The site on this DUF2977 domain-containing protein from Pediococcus posed a mixed chemical problem: a helix with nonpolar side chains scattered among charged ones, next to a proline-rich loop with backbone groups available for hydrogen bonding. Every structure and binding call below was predicted, not measured.

Target sequence: MSTIKFELNDKNEIISYVKQGGIVGVDLVNFDDNKLPDGFYENYKPSFYLLENNEIVENPNYVALNPPKTGPSQQDKINAQIMLTQAKQKVEQDKFNAQILLKLTGGTK

The starting binder had 63 residues and three helices: SPSREEILRNLVRAFRDFVAAKARKEATEFDAQRLVRAAEAAEEAGLSEDEIIEILAQHYPPN

Computed backbone of the complex, before any changes:
Amino acid sequence: MSTIKFELNDKNEIISYVKQGGIVGVDLVNFDDNKLPDGFYENYKPSFYLLENNEIVENPNYVALNPPKTGPSQQDKINAQIMLTQAKQKVEQDKFNAQILLKLTGGTK
Amino acid sequence: SPSREEILRNLVRAFRDFVAAKARKEATEFDAQRLVRAAEAAEEAGLSEDEIIEILAQHYPPN
């Protein structure tokens, strides 16, 4: 019987592993090496797997950030850039306007 | 501390909300601030602006 040790976050995501030894100041969870899913080491990334009910399952909240089906169109990229820029400009304009108003009112008492 | 996945989901949600509000001509400072904050969180998590744009483009609402 061999074991592997996991570090878990508060969502039960596996964020590191150690086959031998430990990490000072880190609580590790022992797990039976024979129960690892096929290709665990090849597929492993932080947060890719959950450890729940003494089983390793893929994290359904792990976002591979859209698998490459078809990439977004160039127009979609342009539109996304425009929208993000517009949001940034609005925030900066509102910050500037608020700063001017504060100076004009002298930070009213 | 939010995970990378939570940061990215929040980014996409804030983006879609901002785009929808802009389309209805109802976008507020709050909508814009939420999107900007979400983008800043993604940059702090290690994404470049180009990577952020790619993600947002992948989730741009259809016409």

Each mutant was compared with the parent sequence, meaning the best design up to that point. Substitutions always refer to the binder.

Mutant p.His59Tyr tied with the parent sequence in predicted binding. In the binder's third helix, histidine had hydrogen-bonded to target Asn66. Tyrosine instead lay along target Val63, Ala64 and Leu65, bonding to the backbone of the latter two. One loop attachment had apparently replaced another of similar value, and histidine stayed.

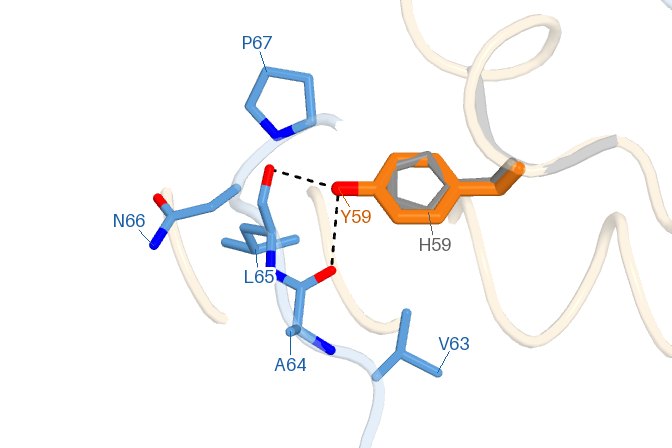
p.His59Tyr near target Val63 through Pro67, with the old side chain gray, the new one orange and target residues blue. Throughout, dashed lines are the polar contacts of just the one model drawn; some don't hold up in repeat predictions, and the text doesn't count them.

With p.Leu35Val, predicted affinity was neither gained nor lost. The shorter side chain, in the second helix, still reached target Ala87 but no longer Leu84. Contacts formed elsewhere may have compensated. Leucine was retained.

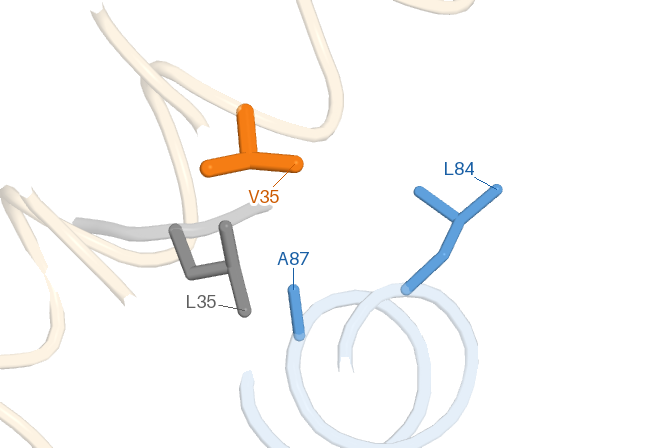
p.Leu35Val with target Leu84 and Ala87.

Mutant p.Ser3Val was a probable wash in the model. Neither residue at this N-terminal loop position held a persistent contact with the target, so the added hydrophobic surface presumably had nothing to cover. Serine remained.

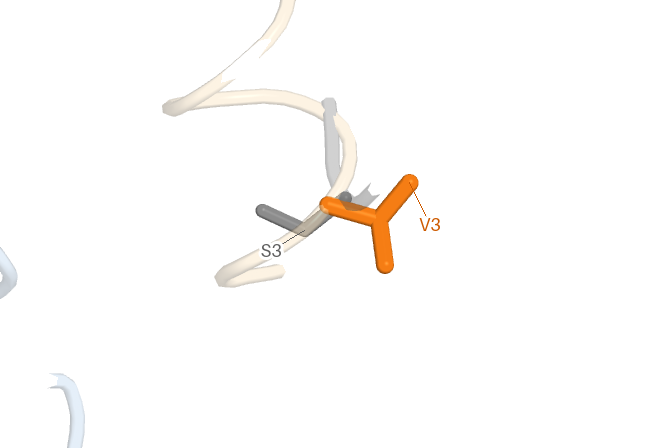
p.Ser3Val, with no target residue near enough to draw.

According to the model, p.Glu29Ser with p.Tyr60Trp likely enhanced binding. Glutamate in the second helix had placed a negative charge beside target Asp94, whereas serine hydrogen-bonded to it. In the C-terminal loop, tyrosine had touched target Asn79 and Ala80, while the broader tryptophan spanned Asp76, Asn79 and Met83. Relieved repulsion and greater burial were both plausible, but inseparable here. This became the parent sequence.

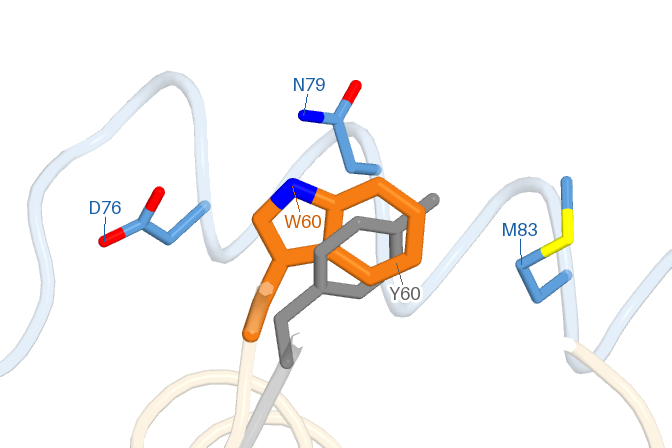
p.Tyr60Trp with target Asp76, Asn79 and Met83.

Checked in silico, p.Leu35Phe looked like an upgrade. Phenylalanine preserved leucine's contacts with target Leu84 and Ala87 and extended to Met83. Since valine had been tolerated, this patch seemed to reward a large nonpolar ring without requiring one. The substitution was carried forward.

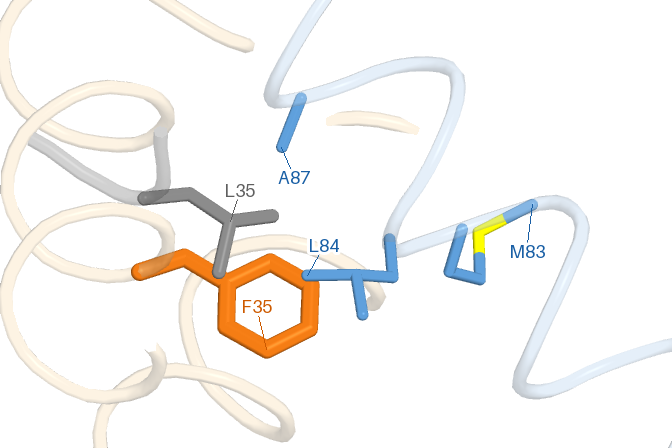
p.Leu35Phe with target Met83, Leu84 and Ala87.

For p.Ala32Pro with p.Glu54Lys, the predicted advantage went to the parent sequence. Proline added target Val91 to alanine's contacts with Ala87 and Lys90, but it lacks the amide hydrogen a helix uses, and the nearby bond from binder Ser29 to target Asp94 disappeared. Lysine in the third helix gave up glutamate's salt bridge with target Lys77 and only grazed Pro72. Either could have been responsible, and neither was kept.

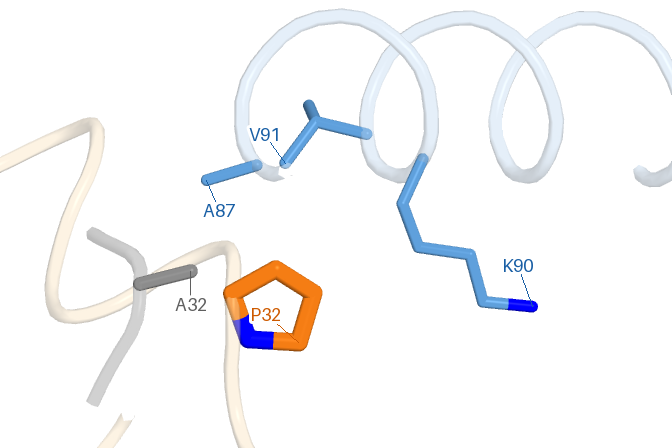
p.Ala32Pro with target Ala87, Lys90 and Val91.

As a result of p.Ser29Val and p.Phe35Glu, predicted affinity was lost. Valine touched target Asp94 without serine's hydrogen bond. Glutamate no longer reached target Met83 and put a charge against Leu84 and Ala87, where desolvation was probably costly. The pair was discarded with the blame undivided.

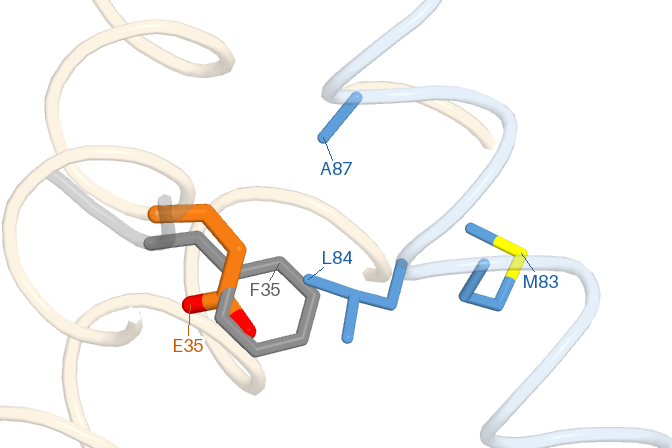
p.Phe35Glu with target Met83, Leu84 and Ala87.

Combining p.Val12Ala and p.Phe15Asn gave a probable impairment in the model. In the first helix, valine had rested against target Val63, and phenylalanine against Ala80 and Met83. Alanine merely brushed target Leu65, as asparagine did Met83. Reduced nonpolar burial was a reasonable explanation, and both were dropped.

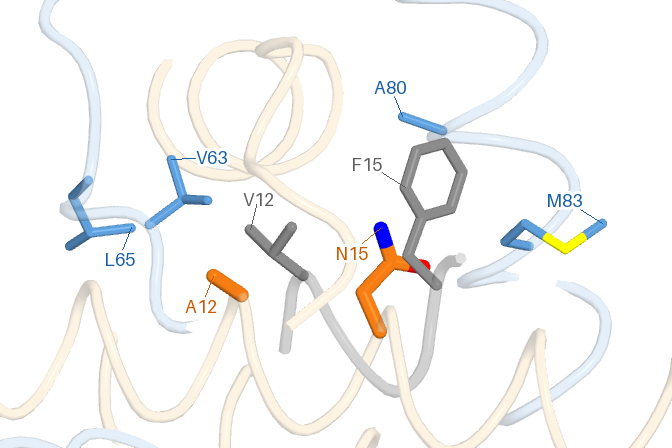
p.Val12Ala and p.Phe15Asn with target Val63, Leu65, Ala80 and Met83.

The model indicated that p.Ala32Met likely diminished binding, and by a wide margin. Methionine met the same target residues as alanine, Ala87 and Lys90, while binder Phe18 lost target Gln86 and binder His59 lost target Asn66. The helices may have sat too close here for a long side chain. Alanine was retained.

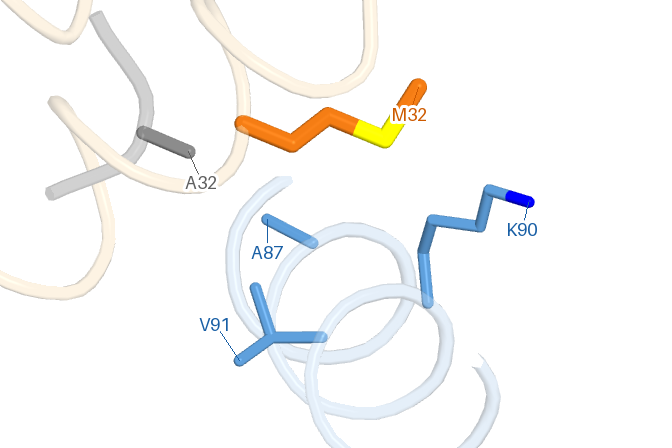
p.Ala32Met with target Ala87, Lys90 and Val91.

In silico, p.Ala39Pro looked like a downgrade. Proline pressed more fully against target Leu84 than alanine had, yet binder Phe18, Val36 and Ile53 lost target Met83, Val91 and Ala80, respectively. Distortion of the second helix may have outweighed the local gain, and the mutant was set aside.

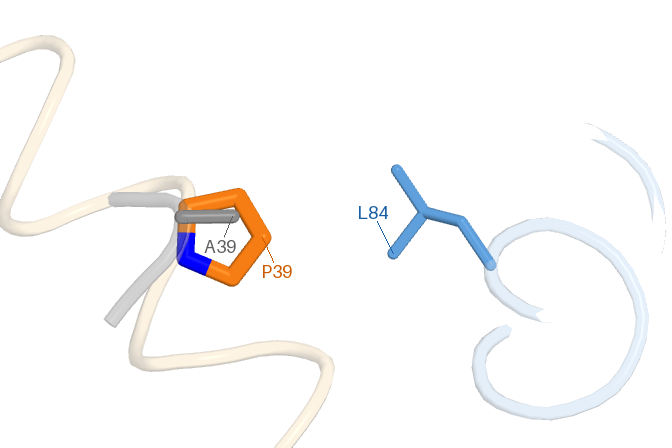
p.Ala39Pro with target Leu84.

For p.Arg9Asp with p.Thr28Ile, a large predicted advantage went to the mutant. Arginine in the first helix had hydrogen-bonded to target Tyr62 and touched Leu65. Aspartate lost Tyr62 but met Pro46 and Leu65, and binder Asn10 and Arg13 also reached target Pro46. In the second helix, isoleucine lay against target Lys90, which threonine had hardly reached. Better seating of the first helix or burial of lysine's aliphatic stem could have explained the gain. Both entered the parent sequence.

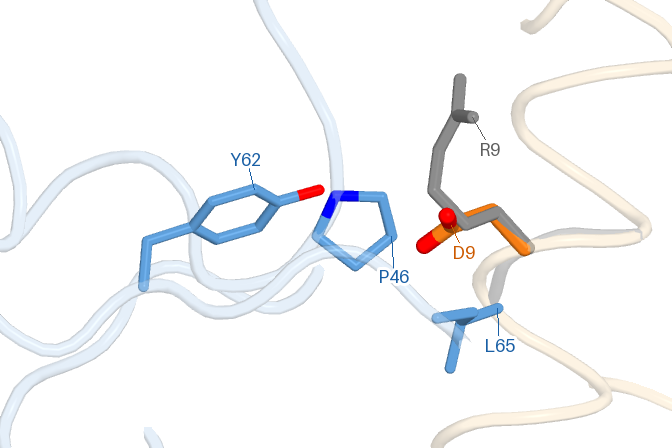
p.Arg9Asp with target Pro46, Tyr62 and Leu65.

With p.Val12Tyr, computed affinity fell. Tyrosine touched target Leu65, as valine now did, while binder Asp9 lost target Pro46. The ring may have crowded the first helix against the loop, though the contacts offered little evidence. Valine stayed.

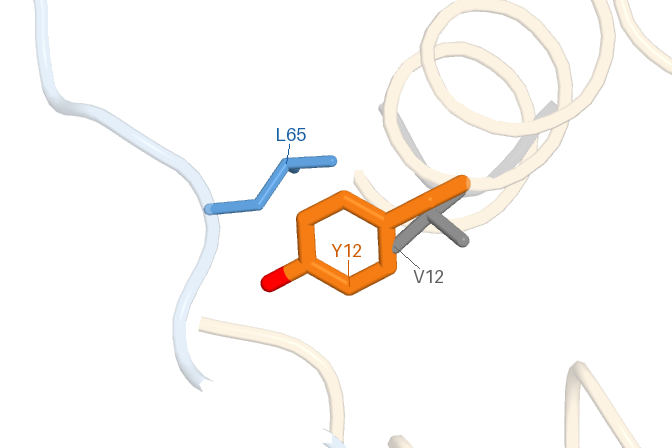
p.Val12Tyr with target Leu65.

Mutant p.Arg37Lys with p.Leu56Ile was modelled as a probable impairment. Lysine in the second helix kept arginine's salt bridge to target Glu7 but not its contact with Val26. Isoleucine in the third helix met target Ala80 more closely than leucine had, while binder Phe15 lost that contact. Preserving charge and hydrophobicity was apparently insufficient, and both were rejected.

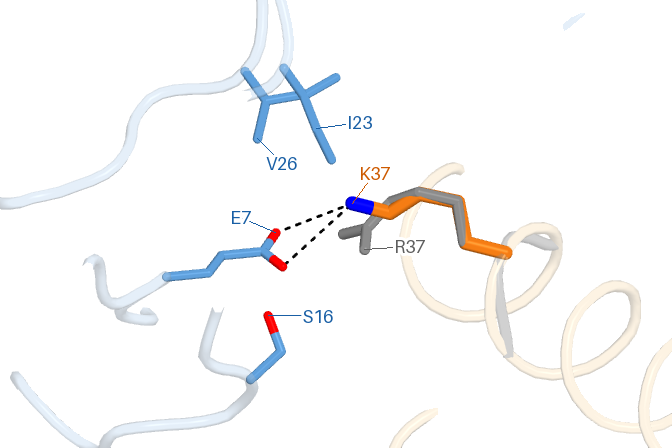
p.Arg37Lys with target Glu7, Ser16, Ile23 and Val26.

By the model's account, p.Arg13His likely enhanced binding greatly. Histidine in the first helix retained arginine's contacts with target Pro46 and Leu65 and its hydrogen bond to Tyr62. Binder Arg16 took over the bond to the target Val63 backbone, and binder His59 gained one to the Asn66 backbone. The compact ring perhaps let its neighbors settle against the loop. This became the parent sequence.

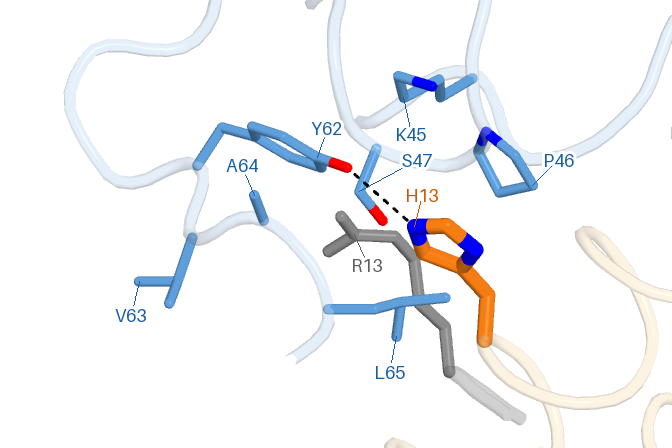
p.Arg13His with target Lys45 through Ser47 and Tyr62 through Leu65.

Checked computationally, p.Arg34Ser looked like a severe downgrade. Arginine had reached from the second helix to target Ile15, whereas serine found no lasting partner. Binder Val12 also lost target Leu65, and binder His13 lost target Pro46 and its bond to Tyr62. The long side chain may have braced that whole region, and arginine was retained.

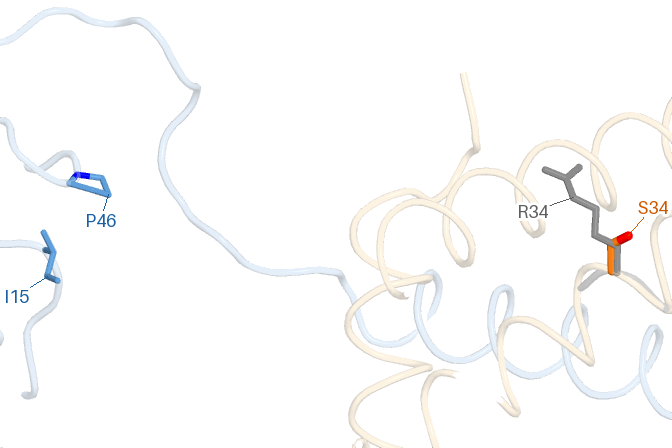
p.Arg34Ser with target Ile15 and Pro46.

Mutant p.His13Phe with p.Ser29Lys drew level with the parent sequence in predicted binding. Phenylalanine lost the hydrogen bond to target Tyr62 but touched Lys45, Pro46, Tyr62 and Leu65. Lysine lay against target Asp94 without serine's hydrogen bond. New salt bridges from binder Glu5 and Asp9 to target Lys45 may have offset these losses. Neither substitution was adopted.

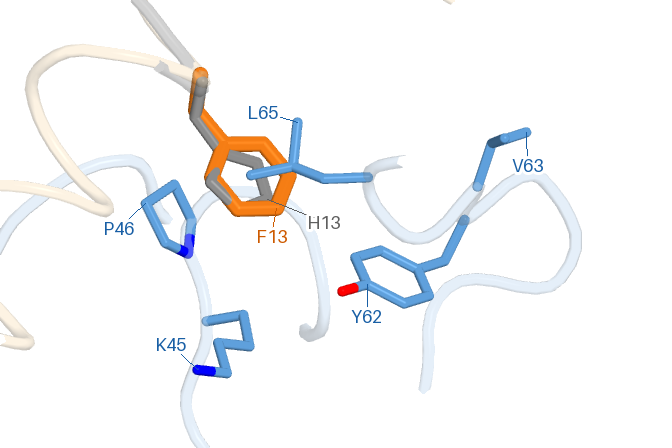
p.His13Phe with target Lys45, Pro46, Tyr62, Val63 and Leu65.

As a result of p.Arg37His and p.Ala57Tyr, much predicted affinity was lost. Histidine gave up both the salt bridge to target Glu7 and the contact with Val26. Tyrosine in the third helix faced the same target residues as alanine, Pro72, Asp76 and Lys77, with far more bulk. The binder shifted, losing contacts through its Val12 and His13. A missing anchor, crowding or both could have been the cause, and the pair was discarded.

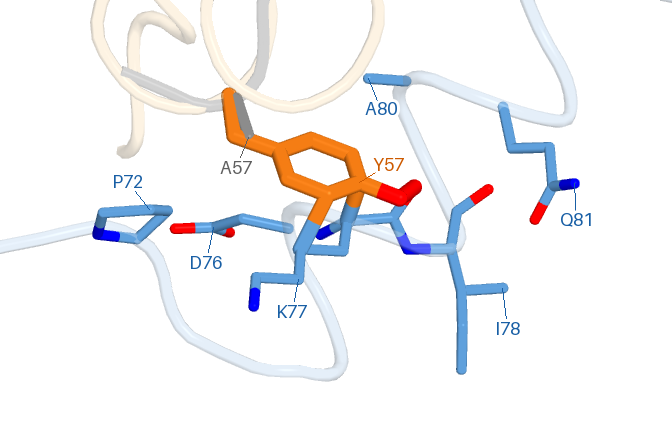
p.Ala57Tyr with target Pro72, Asp76, Lys77, Ile78, Ala80 and Gln81.

The best design carried p.Arg9Asp, p.Arg13His, p.Thr28Ile, p.Glu29Ser, p.Leu35Phe and p.Tyr60Trp. It was predicted to bind far better than the starting design, with a confidently modelled interface.

Final sequence: SPSREEILDNLVHAFRDFVAAKARKEAISFDAQRFVRAAEAAEEAGLSEDEIIEILAQHWPPN

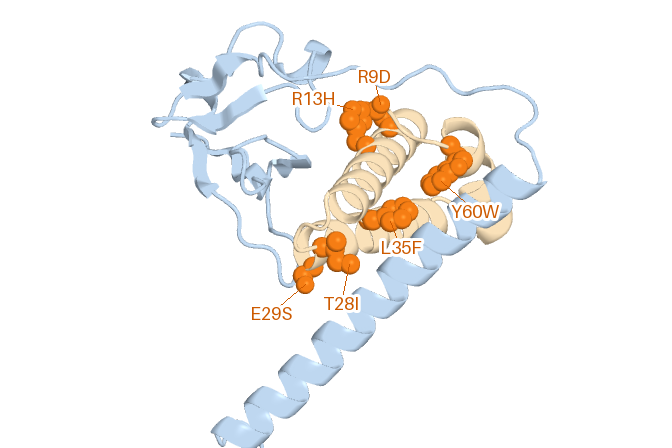
The whole final complex, with the target pale blue, the binder pale orange and side chains differing from the start as orange spheres.

The predictions favored nonpolar coverage of the target helix around Met83, Leu84 and Ala87, supplied by binder Phe15, Phe18, Phe35, Val36, Ile53 and Trp60, with Ile28 against target Lys90. Against the target loops, they favored a modest side chain at binder position 12 and a ring at 13, with binder Arg16 and His59 bonding to target backbone. Long arginines at binder positions 34 and 37 reached the target's Ile15 and Glu7. Binder Glu49 and Glu54 paired with target Lys88 and Lys77, and binder Ser29 bonded to target Asp94.

They disfavored bulk at binder positions 12 and 32, proline at 39 and shortening Arg34 to serine. On weaker evidence from paired substitutions, they also argued against bulk at 57, proline at 32, small polar residues at 15, negative charge at 29 or 35, positive charge at 54 and replacing Arg37.